The binder covers a broad surface of HypA, a hydrogenase maturation factor from Methanobrevibacter, taking in the N-terminal helix, a strand near the C-terminus and several loops. It is a 67-residue minibinder with a short strand followed by three helices. All structures and binding effects here come from prediction rather than measurement.

Target sequence: MHSSTVVQSILNVALETAEEYDANKVTEINVEIGKLNWITTDKLKYIFSVLSKDTLAENAELIVNEADAKIKCYNCNYIGLIDNINKEIIPMVLCPKCGSHRVNVLKGYDLNIGNITIEK

Starting binder: QIEINNKERTEEIKEYMEIQKKAQDFMGRVFESDLKEEEKEKLKEEYEKYSDNPKEFYEKYKDEVSN

This is the structural model for those sequences.
């Protein structure tokens, strides 16, 4: 699944909401994205600007809130946040205590559409 | 202006969330496996190369290492 498909889904929710309420414009969309998502905030906003052209959401502000990532390590039993995420590439998730690959990501891949602001 | 609360994820968003976790879990199994180091490095390079499409990566490589 390409990241553009996910961004199209966000746009579709916003446009369906506008249609449901007979709105003239979508002005703001709030999105929560986990810090381990393969799509970055910058890429999300860029793809959204492309897909939203000539729609009711064309100039909508995309407000992106990044949510903390949390893991459990099966090697050393660490449970906690990850704050040292390198966003230049898709990082393999390692335990910050022992460096093991044997981790379970408890939180970090969430993607939520929050409040949508419209003008009638 | 009117603020509308949204509570549900689309099926596309649910799949994207799930497949990213599956791809990460697979890479954990790769590095804990008995594959040769050059094979582990090749899979890591493929993982990074597929950054825009976690489903294509996972479906292509999921059978390289069993649980």
């Amino acid at each position: 699944m390409h990241s553009s498909t996910v961004v199209q889904s966000i746009l579709n929710v916003a446009l369906e909401t506008a249609e449901e309420y007979d709105a003239n414009k979508v002005t703001e969309i709030n999105v929560e994205i986990g810090k381990l998502n393969w799509i970055t905030t910058d890429k999300l906003k860029y793809i959204f600007s492309v897909l939203s052209k000539d729609t009711l959401a064309e100039n909508a502000e995309l407000i992106v809130n990044e949510a903390d990532a949390k893991i459990k390590c099966y090697n050393c039993n660490y449970i906690g946040l990850i704050d040292n995420i390198n966003k230049e590439i898709i990082p393999m998730v390692l335990c910050p205590k022992c460096g093991s690959h044997r981790v379970n990501v408890l939180k970090g891949y969430d993607l939520n559409i929050g409040n949508i602001t419209i003008e009638k | 202006q009117i603020e509308i609360n949204n509570k549900e994820r689309t099926e596309e968003i649910k799949e994207y969330m799930e497949i990213q976790k599956k791809a990460q879990d697979f890479m954990g199994r790769v590095f804990e496996s008995d594959l040769k180091e050059e094979e582990k490095e090749k899979l890591k390079e493929e993982y990074e190369k597929y950054s825009d499409n976690p489903k294509e990566f996972y479906e292509k490589y999921k059978d390289e290492v069993s649980n």

Each round modifies the incumbent, meaning the best design so far, and is judged against it.

## Round 1: I4Q, A23G

With I4Q and A23G, predicted binding drops. Ile4, on the binder's strand, packs against target Thr17, Tyr21 and Ile118. Glutamine keeps the backbone hydrogen bond to target Ile116, but its polar side chain packs only on Thr17. In the first helix, glycine gives up alanine's contact with target Trp38. Either loss of packing could be responsible, and the starting design remains the incumbent.

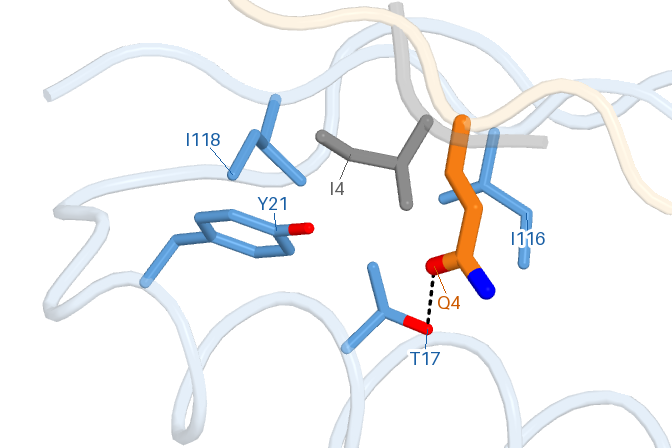
I4Q beside target Thr17, Tyr21, Ile116 and Ile118, with the old side chain gray, the new one orange and target residues blue. Each close-up shows one of several predicted models, with close polar atoms joined by dashes; the description keeps to bonds found in a majority of the models.

## Round 2: K21H, E32K, Y47R

K21H, E32K and Y47R together are expected to weaken the complex. Binder His21 still touches target Tyr109 but lacks lysine's hydrogen bond to Asn104. Binder Lys32 loses glutamate's contact with target Arg102, plausibly through charge repulsion. In the second helix, Arg47 stays on target Trp38 but trades hydrophobic Ile90 and Met92 for Pro91. None is kept.

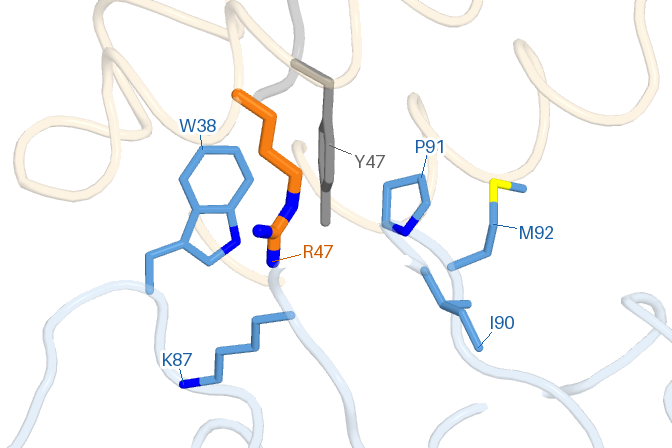
Y47R with target Trp38, Ile90, Pro91 and Met92.

## Round 3: E48Y, D52W, P54A

The combination of E48Y, D52W and P54A appears strongly detrimental to predicted binding. Binder Tyr48 gains packing on target Ile89, Ile90 and Met92, and Ala54 retains proline's contact with target Trp38. The likeliest cost is in the binder's loop, where Asp52 hydrogen-bonds to target His2 and Ser3 and forms a salt bridge with Lys43. Tryptophan replaces all that with packing alone. The incumbent stays.

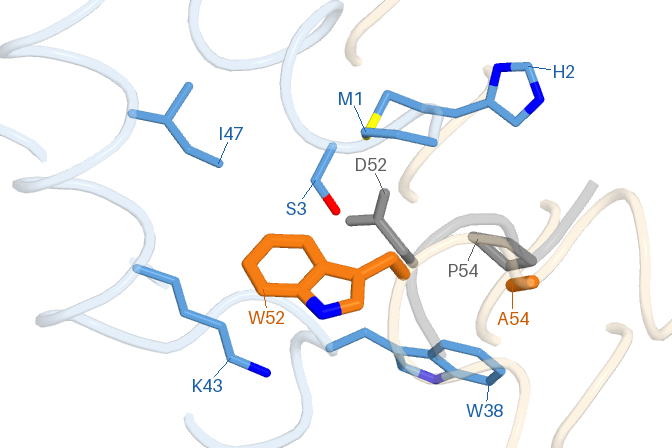
D52W and P54A near target His2, Ser3, Trp38 and Lys43.

## Round 4: F31Y, E48D

The modelled interaction benefits from F31Y with E48D. Binder Tyr31 packs on target Met92 and His101 just as phenylalanine does. Where Glu48 only grazes the target, the shorter Asp48 packs on target Ile89 and hydrogen-bonds to the Ile90 backbone, despite the like charge of nearby Glu88. That bond may explain the gain, though neither substitution is tested alone. Both enter the new incumbent.

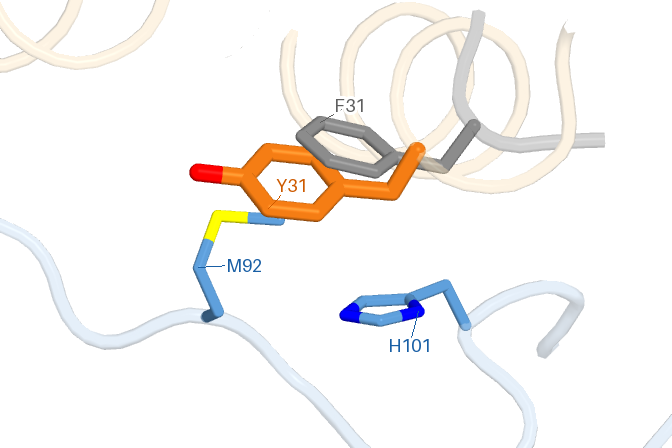
F31Y against target Met92 and His101.

## Round 5: I2W, I4Y

The I2W and I4Y variant shows essentially unchanged predicted binding. Both strand residues keep their backbone bonds to the target. Binder Tyr4 covers target Thr17, Tyr21 and Ile118 as isoleucine does, while Trp2 packs on target Lys120 but no longer on Ile118. The strand seems to have room for aromatic rings, but the incumbent is retained.

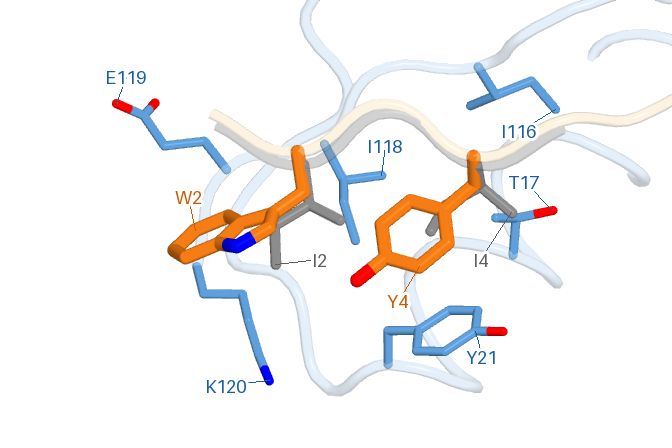
I2W and I4Y with target Thr17, Tyr21, Ile118 and Lys120.

## Round 6: E15T

With E15T alone, binding falls in the model. Both side chains pack on target Met1, and although binder Tyr47 loses touch with target Met92, the contacts offer no clear explanation. Threonine is branched close to the backbone and suits helices less well than glutamate, which may unsettle the binder's first helix. Glu15 stays.

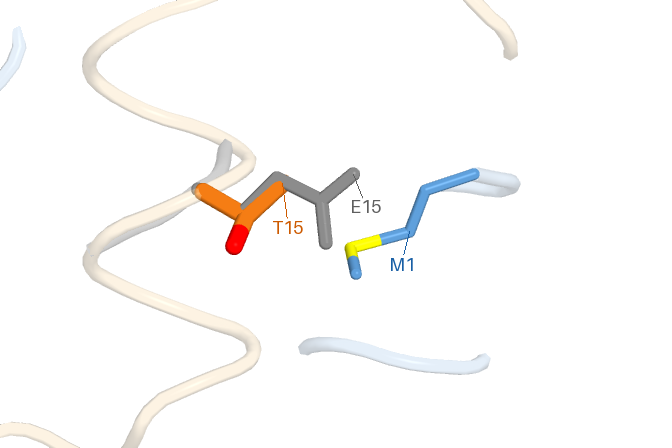
E15T next to target Met1.

## Round 7: T10S, M17N, D48K

T10S, M17N and D48K are expected to weaken the complex considerably. Binder Ser10 loses threonine's hydrogen bond to target Ser9. Binder Asn17 exchanges methionine's packing on target Tyr109 for a bond to the Leu111 backbone, and Lys48 gives up aspartate's hold on target Ile89 and Ile90. Binder Arg9 also loses its salt bridge to target Asp110. The damage could come from several places, and all three are discarded.

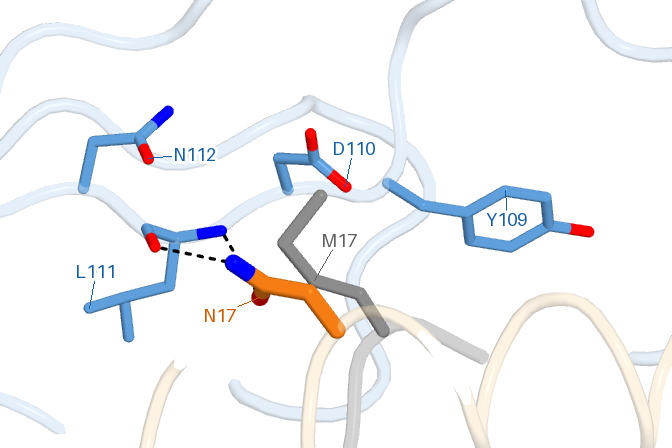
M17N beside target Tyr109, Asp110 and Leu111.

## Round 8: I2E, Q20N

I2E with Q20N appears highly detrimental in the prediction. Binder Glu2 keeps its backbone pairing and gains a salt bridge to target Lys120, but an exposed ion pair often contributes little. In the first helix, Asn20 still hydrogen-bonds to target Trp38, though no longer to its backbone as the longer glutamine does. That lost reach is one possible cause. The incumbent stands.

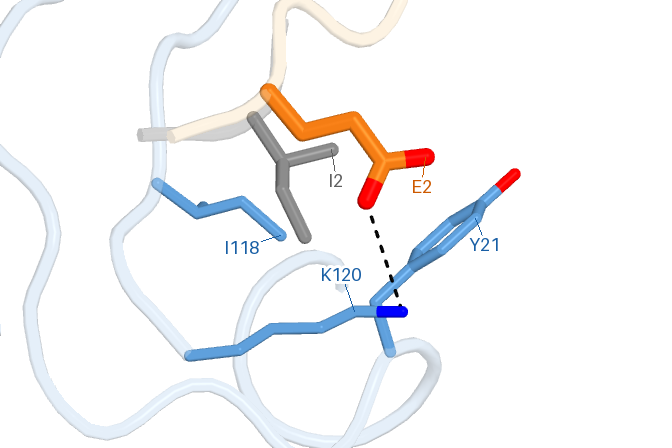
I2E with target Tyr21, Ile118 and Lys120.

## Round 9: M27H, E32R, D48L

The computed interaction suffers badly with M27H, E32R and D48L. Binder His27 still packs on target Met92, though with a more polar side chain. Binder Arg32 loses the incumbent glutamate's hydrogen bonds to target His101 and its packing on Arg102, whose charge it now shares. Binder Leu48 touches target Ile90, but its side chain cannot hydrogen-bond to that backbone. Nothing carries forward.

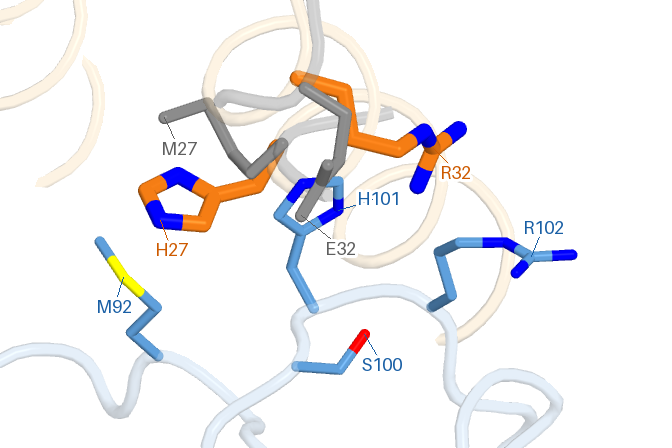
E32R and M27H near target Met92, His101 and Arg102.

## Round 10: E3D, Y16M

The E3D and Y16M variant shows reduced predicted binding. On the binder's strand, Asp3 hydrogen-bonds to target Thr117 instead of Asn115. In the first helix, Tyr16 spans target Met1, Ser3, Val6 and Ile39, whereas methionine reaches only His2 and Val6. A flexible chain probably fills this pocket less well than a flat ring. Both are dropped.

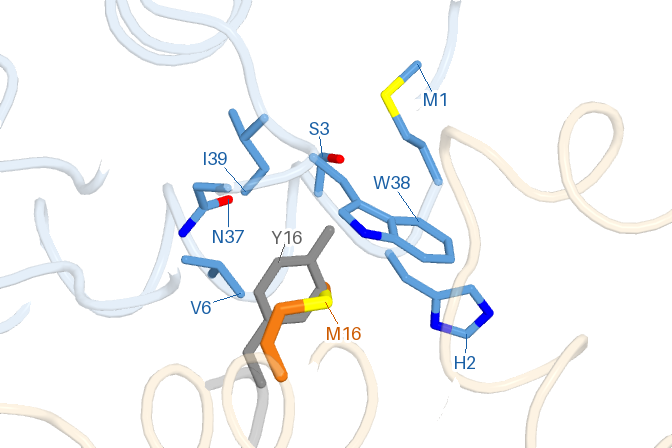
Y16M among target Met1, His2, Ser3, Val6 and Ile39.

## Round 11: Q1H, M17I, Y50F

With Q1H, M17I and Y50F, modelled binding holds about steady. Binder His1 leaves target Thr27 and gains a hydrogen bond to Glu119, while binder Lys21 loses its bonds to target Asn104 and Val105, so these effects may cancel. Binder Ile17 preserves the packing on target Tyr109 and Asp110, and position 50 only brushes target Trp38 either way. The incumbent is unchanged.

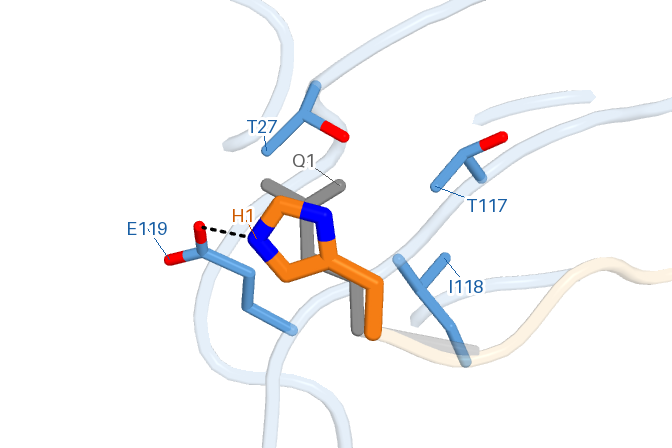
Q1H with target Thr27, Thr117 and Glu119.

## Round 12: Q1V, Y31R

Q1V and Y31R are expected to weaken the complex sharply. At the binder's N-terminus, valine loses glutamine's packing on target Thr27 and Thr117. Binder Arg31 still touches target Met92 and His101, but replaces a ring with a positive charge in the neighbourhood of Arg102, which may be unfavorable. The contacts only partly explain so large a drop, and neither is kept.

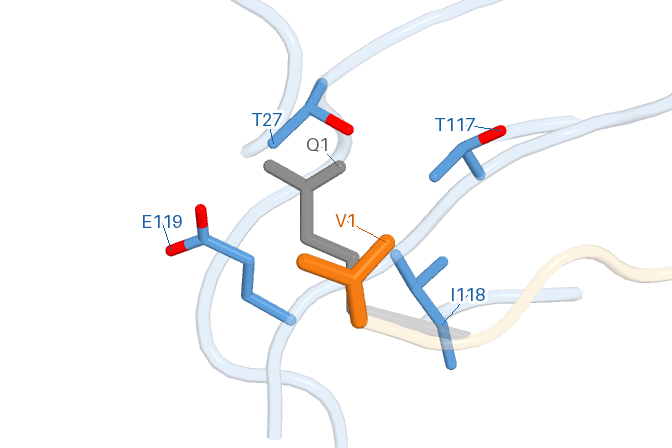
Q1V near target Thr27, Thr117 and Glu119.

## Round 13: E3K, N5M, Y47P

E3K, N5M and Y47P together appear detrimental to computed binding. Binder Lys3 loses the hydrogen bond to target Asn115 and rests on Thr117, while position 5 remains peripheral. Of tyrosine's partners on the target, Trp38, Ile90 and Met92, binder Pro47 retains only Ile90. Proline may also distort the second helix. The incumbent stays.

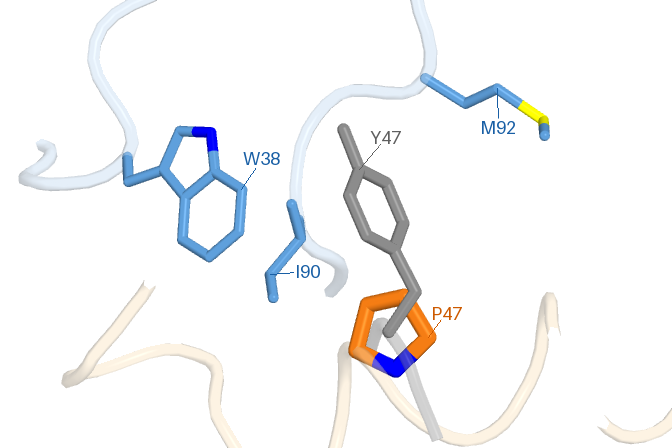
Y47P with target Trp38, Ile90 and Met92.

## Round 14: E8G

The predicted interaction benefits from E8G alone. Glu8, in the loop between the binder's strand and first helix, hardly contacts the target, but Gly8 forms a backbone-to-backbone hydrogen bond with target Ile113. Glycine can adopt backbone angles that other residues find costly, which probably lets the loop settle against the target. This variant becomes the incumbent.

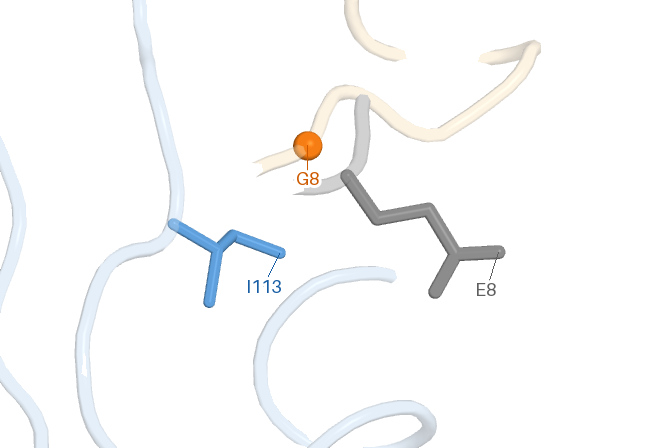
E8G beside target Ile113.

## Round 15: I4S, A23Y, Y31S

The I4S, A23Y and Y31S variant shows greatly reduced predicted binding. The model cannot place it reliably on the target, so the explanation rests on the old contacts. Serines remove the bulk with which binder Ile4 covers target Thr17, Tyr21 and Ile118, and binder Tyr31 covers target Met92 and His101. Tyrosine at position 23 may also crowd target Trp38. All three are discarded.

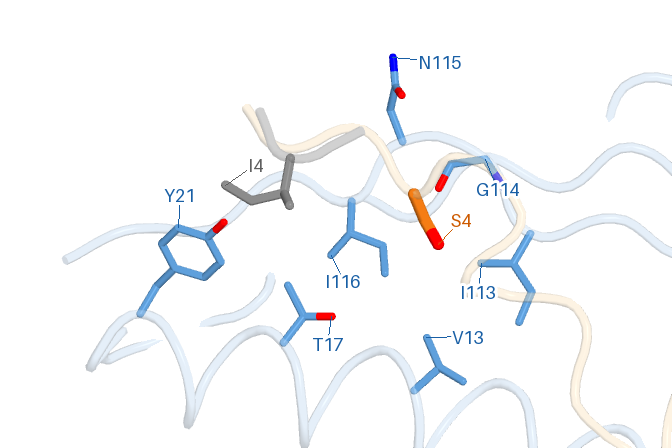
I4S, with the variant laid onto the earlier design's pose, near target Thr17, Tyr21 and Ile116.

## Round 16: M17L, Q20I

With M17L and Q20I, modelled binding drops steeply. Binder Leu17 packs on target Asp110 as methionine does. Binder Ile20 packs on target Asn37, Trp38 and Tyr109 but cannot make glutamine's hydrogen bond to the Trp38 backbone, and neighbouring Lys21 loses its bonds to target Asn104 and Val105. As in round 8, replacing Gln20 accompanies a large loss, though never in isolation. The incumbent stands.

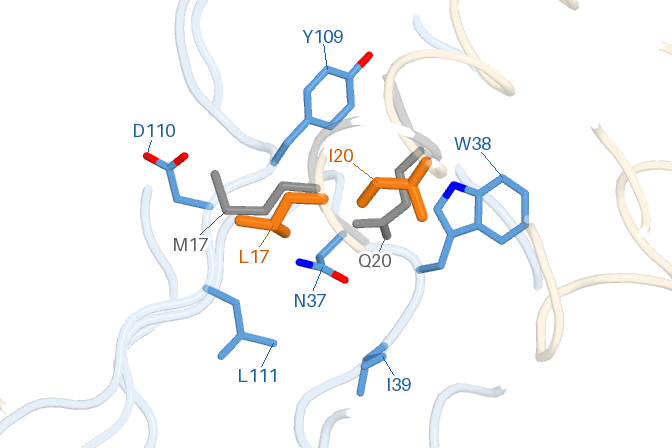
Q20I and M17L with target Asn37, Trp38, Tyr109 and Asp110.

## Round 17: Q1N, I2Y, Y16W

Q1N, I2Y and Y16W are expected to strengthen the complex. Binder Asn1 and Tyr2 preserve the existing contacts with target Thr117, Ile118 and Lys120. Binder Trp16 keeps tyrosine's packing on target Met1, Ser3, Val6 and Ile39 and adds a hydrogen bond to Asn37, presumably through its indole NH. That is the most visible gain, but the credit belongs to the trio, which forms the new incumbent.

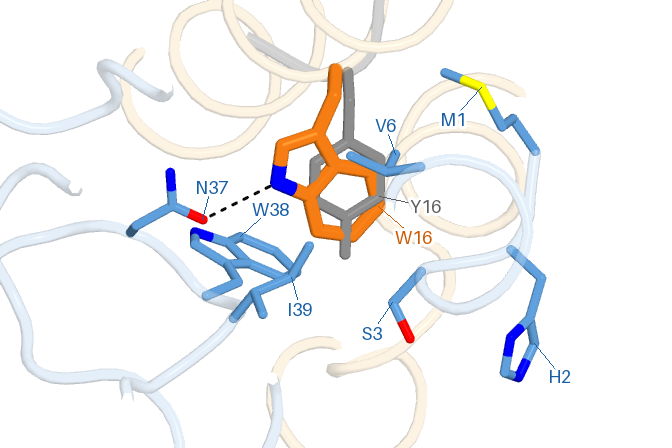
Y16W among target Met1, Ser3, Val6, Asn37 and Ile39.

## Round 18: E12F

E12F appears detrimental to predicted binding. In the binder's first helix, Glu12 packs on target Met1 and Ser9, while phenylalanine keeps Met1 and shifts onto Thr5 and Val6. Meanwhile binder Lys7 and Gly8 lose their backbone bonds to target Ile113. The ring seems to gain local packing at the cost of displacing the preceding loop. Glu12 stays.

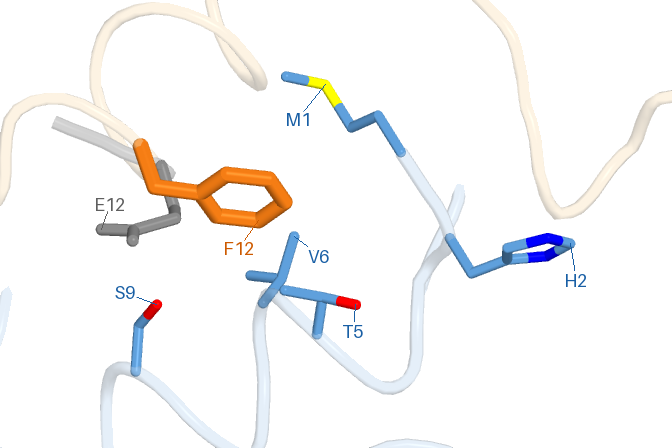
E12F with target Met1, Thr5, Val6 and Ser9.

## The resulting design

The best design overall is the round 17 incumbent, carrying Q1N, I2Y, E8G, Y16W, F31Y and E48D. It is predicted to bind far better than the start, with a confidently modelled interface.

Final binder: NYEINNKGRTEEIKEWMEIQKKAQDFMGRVYESDLKEEEKEKLKEEYDKYSDNPKEFYEKYKDEVSN

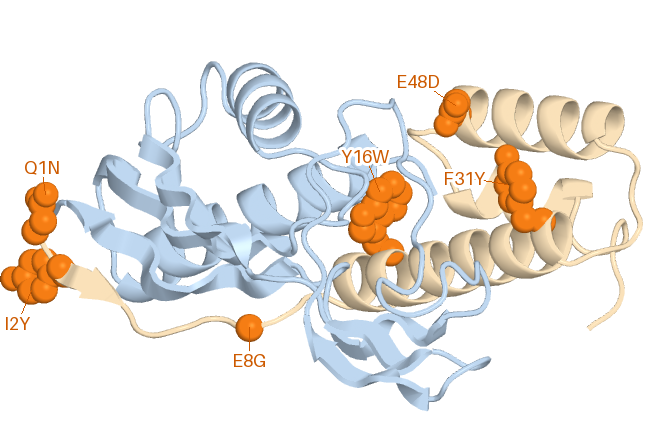
The whole final complex, with the target pale blue, the binder pale orange and side chains that differ from the start as orange spheres.

## What this target wants

The predictions favor a binder strand that pairs with target Ile116 and Ile118, with a sizeable hydrophobic or aromatic side chain at binder positions 2 and 4. They favor glycine at position 8, letting the loop bond to target Ile113, and Glu12 and Glu15 over phenylalanine and threonine respectively. These last three preferences are the firmest, because each comes from a single substitution.

The rest is inferred from combined changes. The first helix does best with a large aromatic at position 16 against the target's N-terminus, Gln20 bonded to the target Trp38 backbone, and a small Ala23 against that residue. Further along, the models favor an aromatic at 31 against target Met92 and His101, and Glu32 beside target Arg102. Beyond that helix, they favor Tyr47 on target Trp38 and Ile90, Asp48 bonded to the Ile90 backbone, and Asp52 engaging target Ser3 and Lys43.

The predictions argue against small or polar replacements at binder position 4, positive charges at 31 and 32, proline at 47, and extra packing bought at the expense of hydrogen bonds to the target's backbone.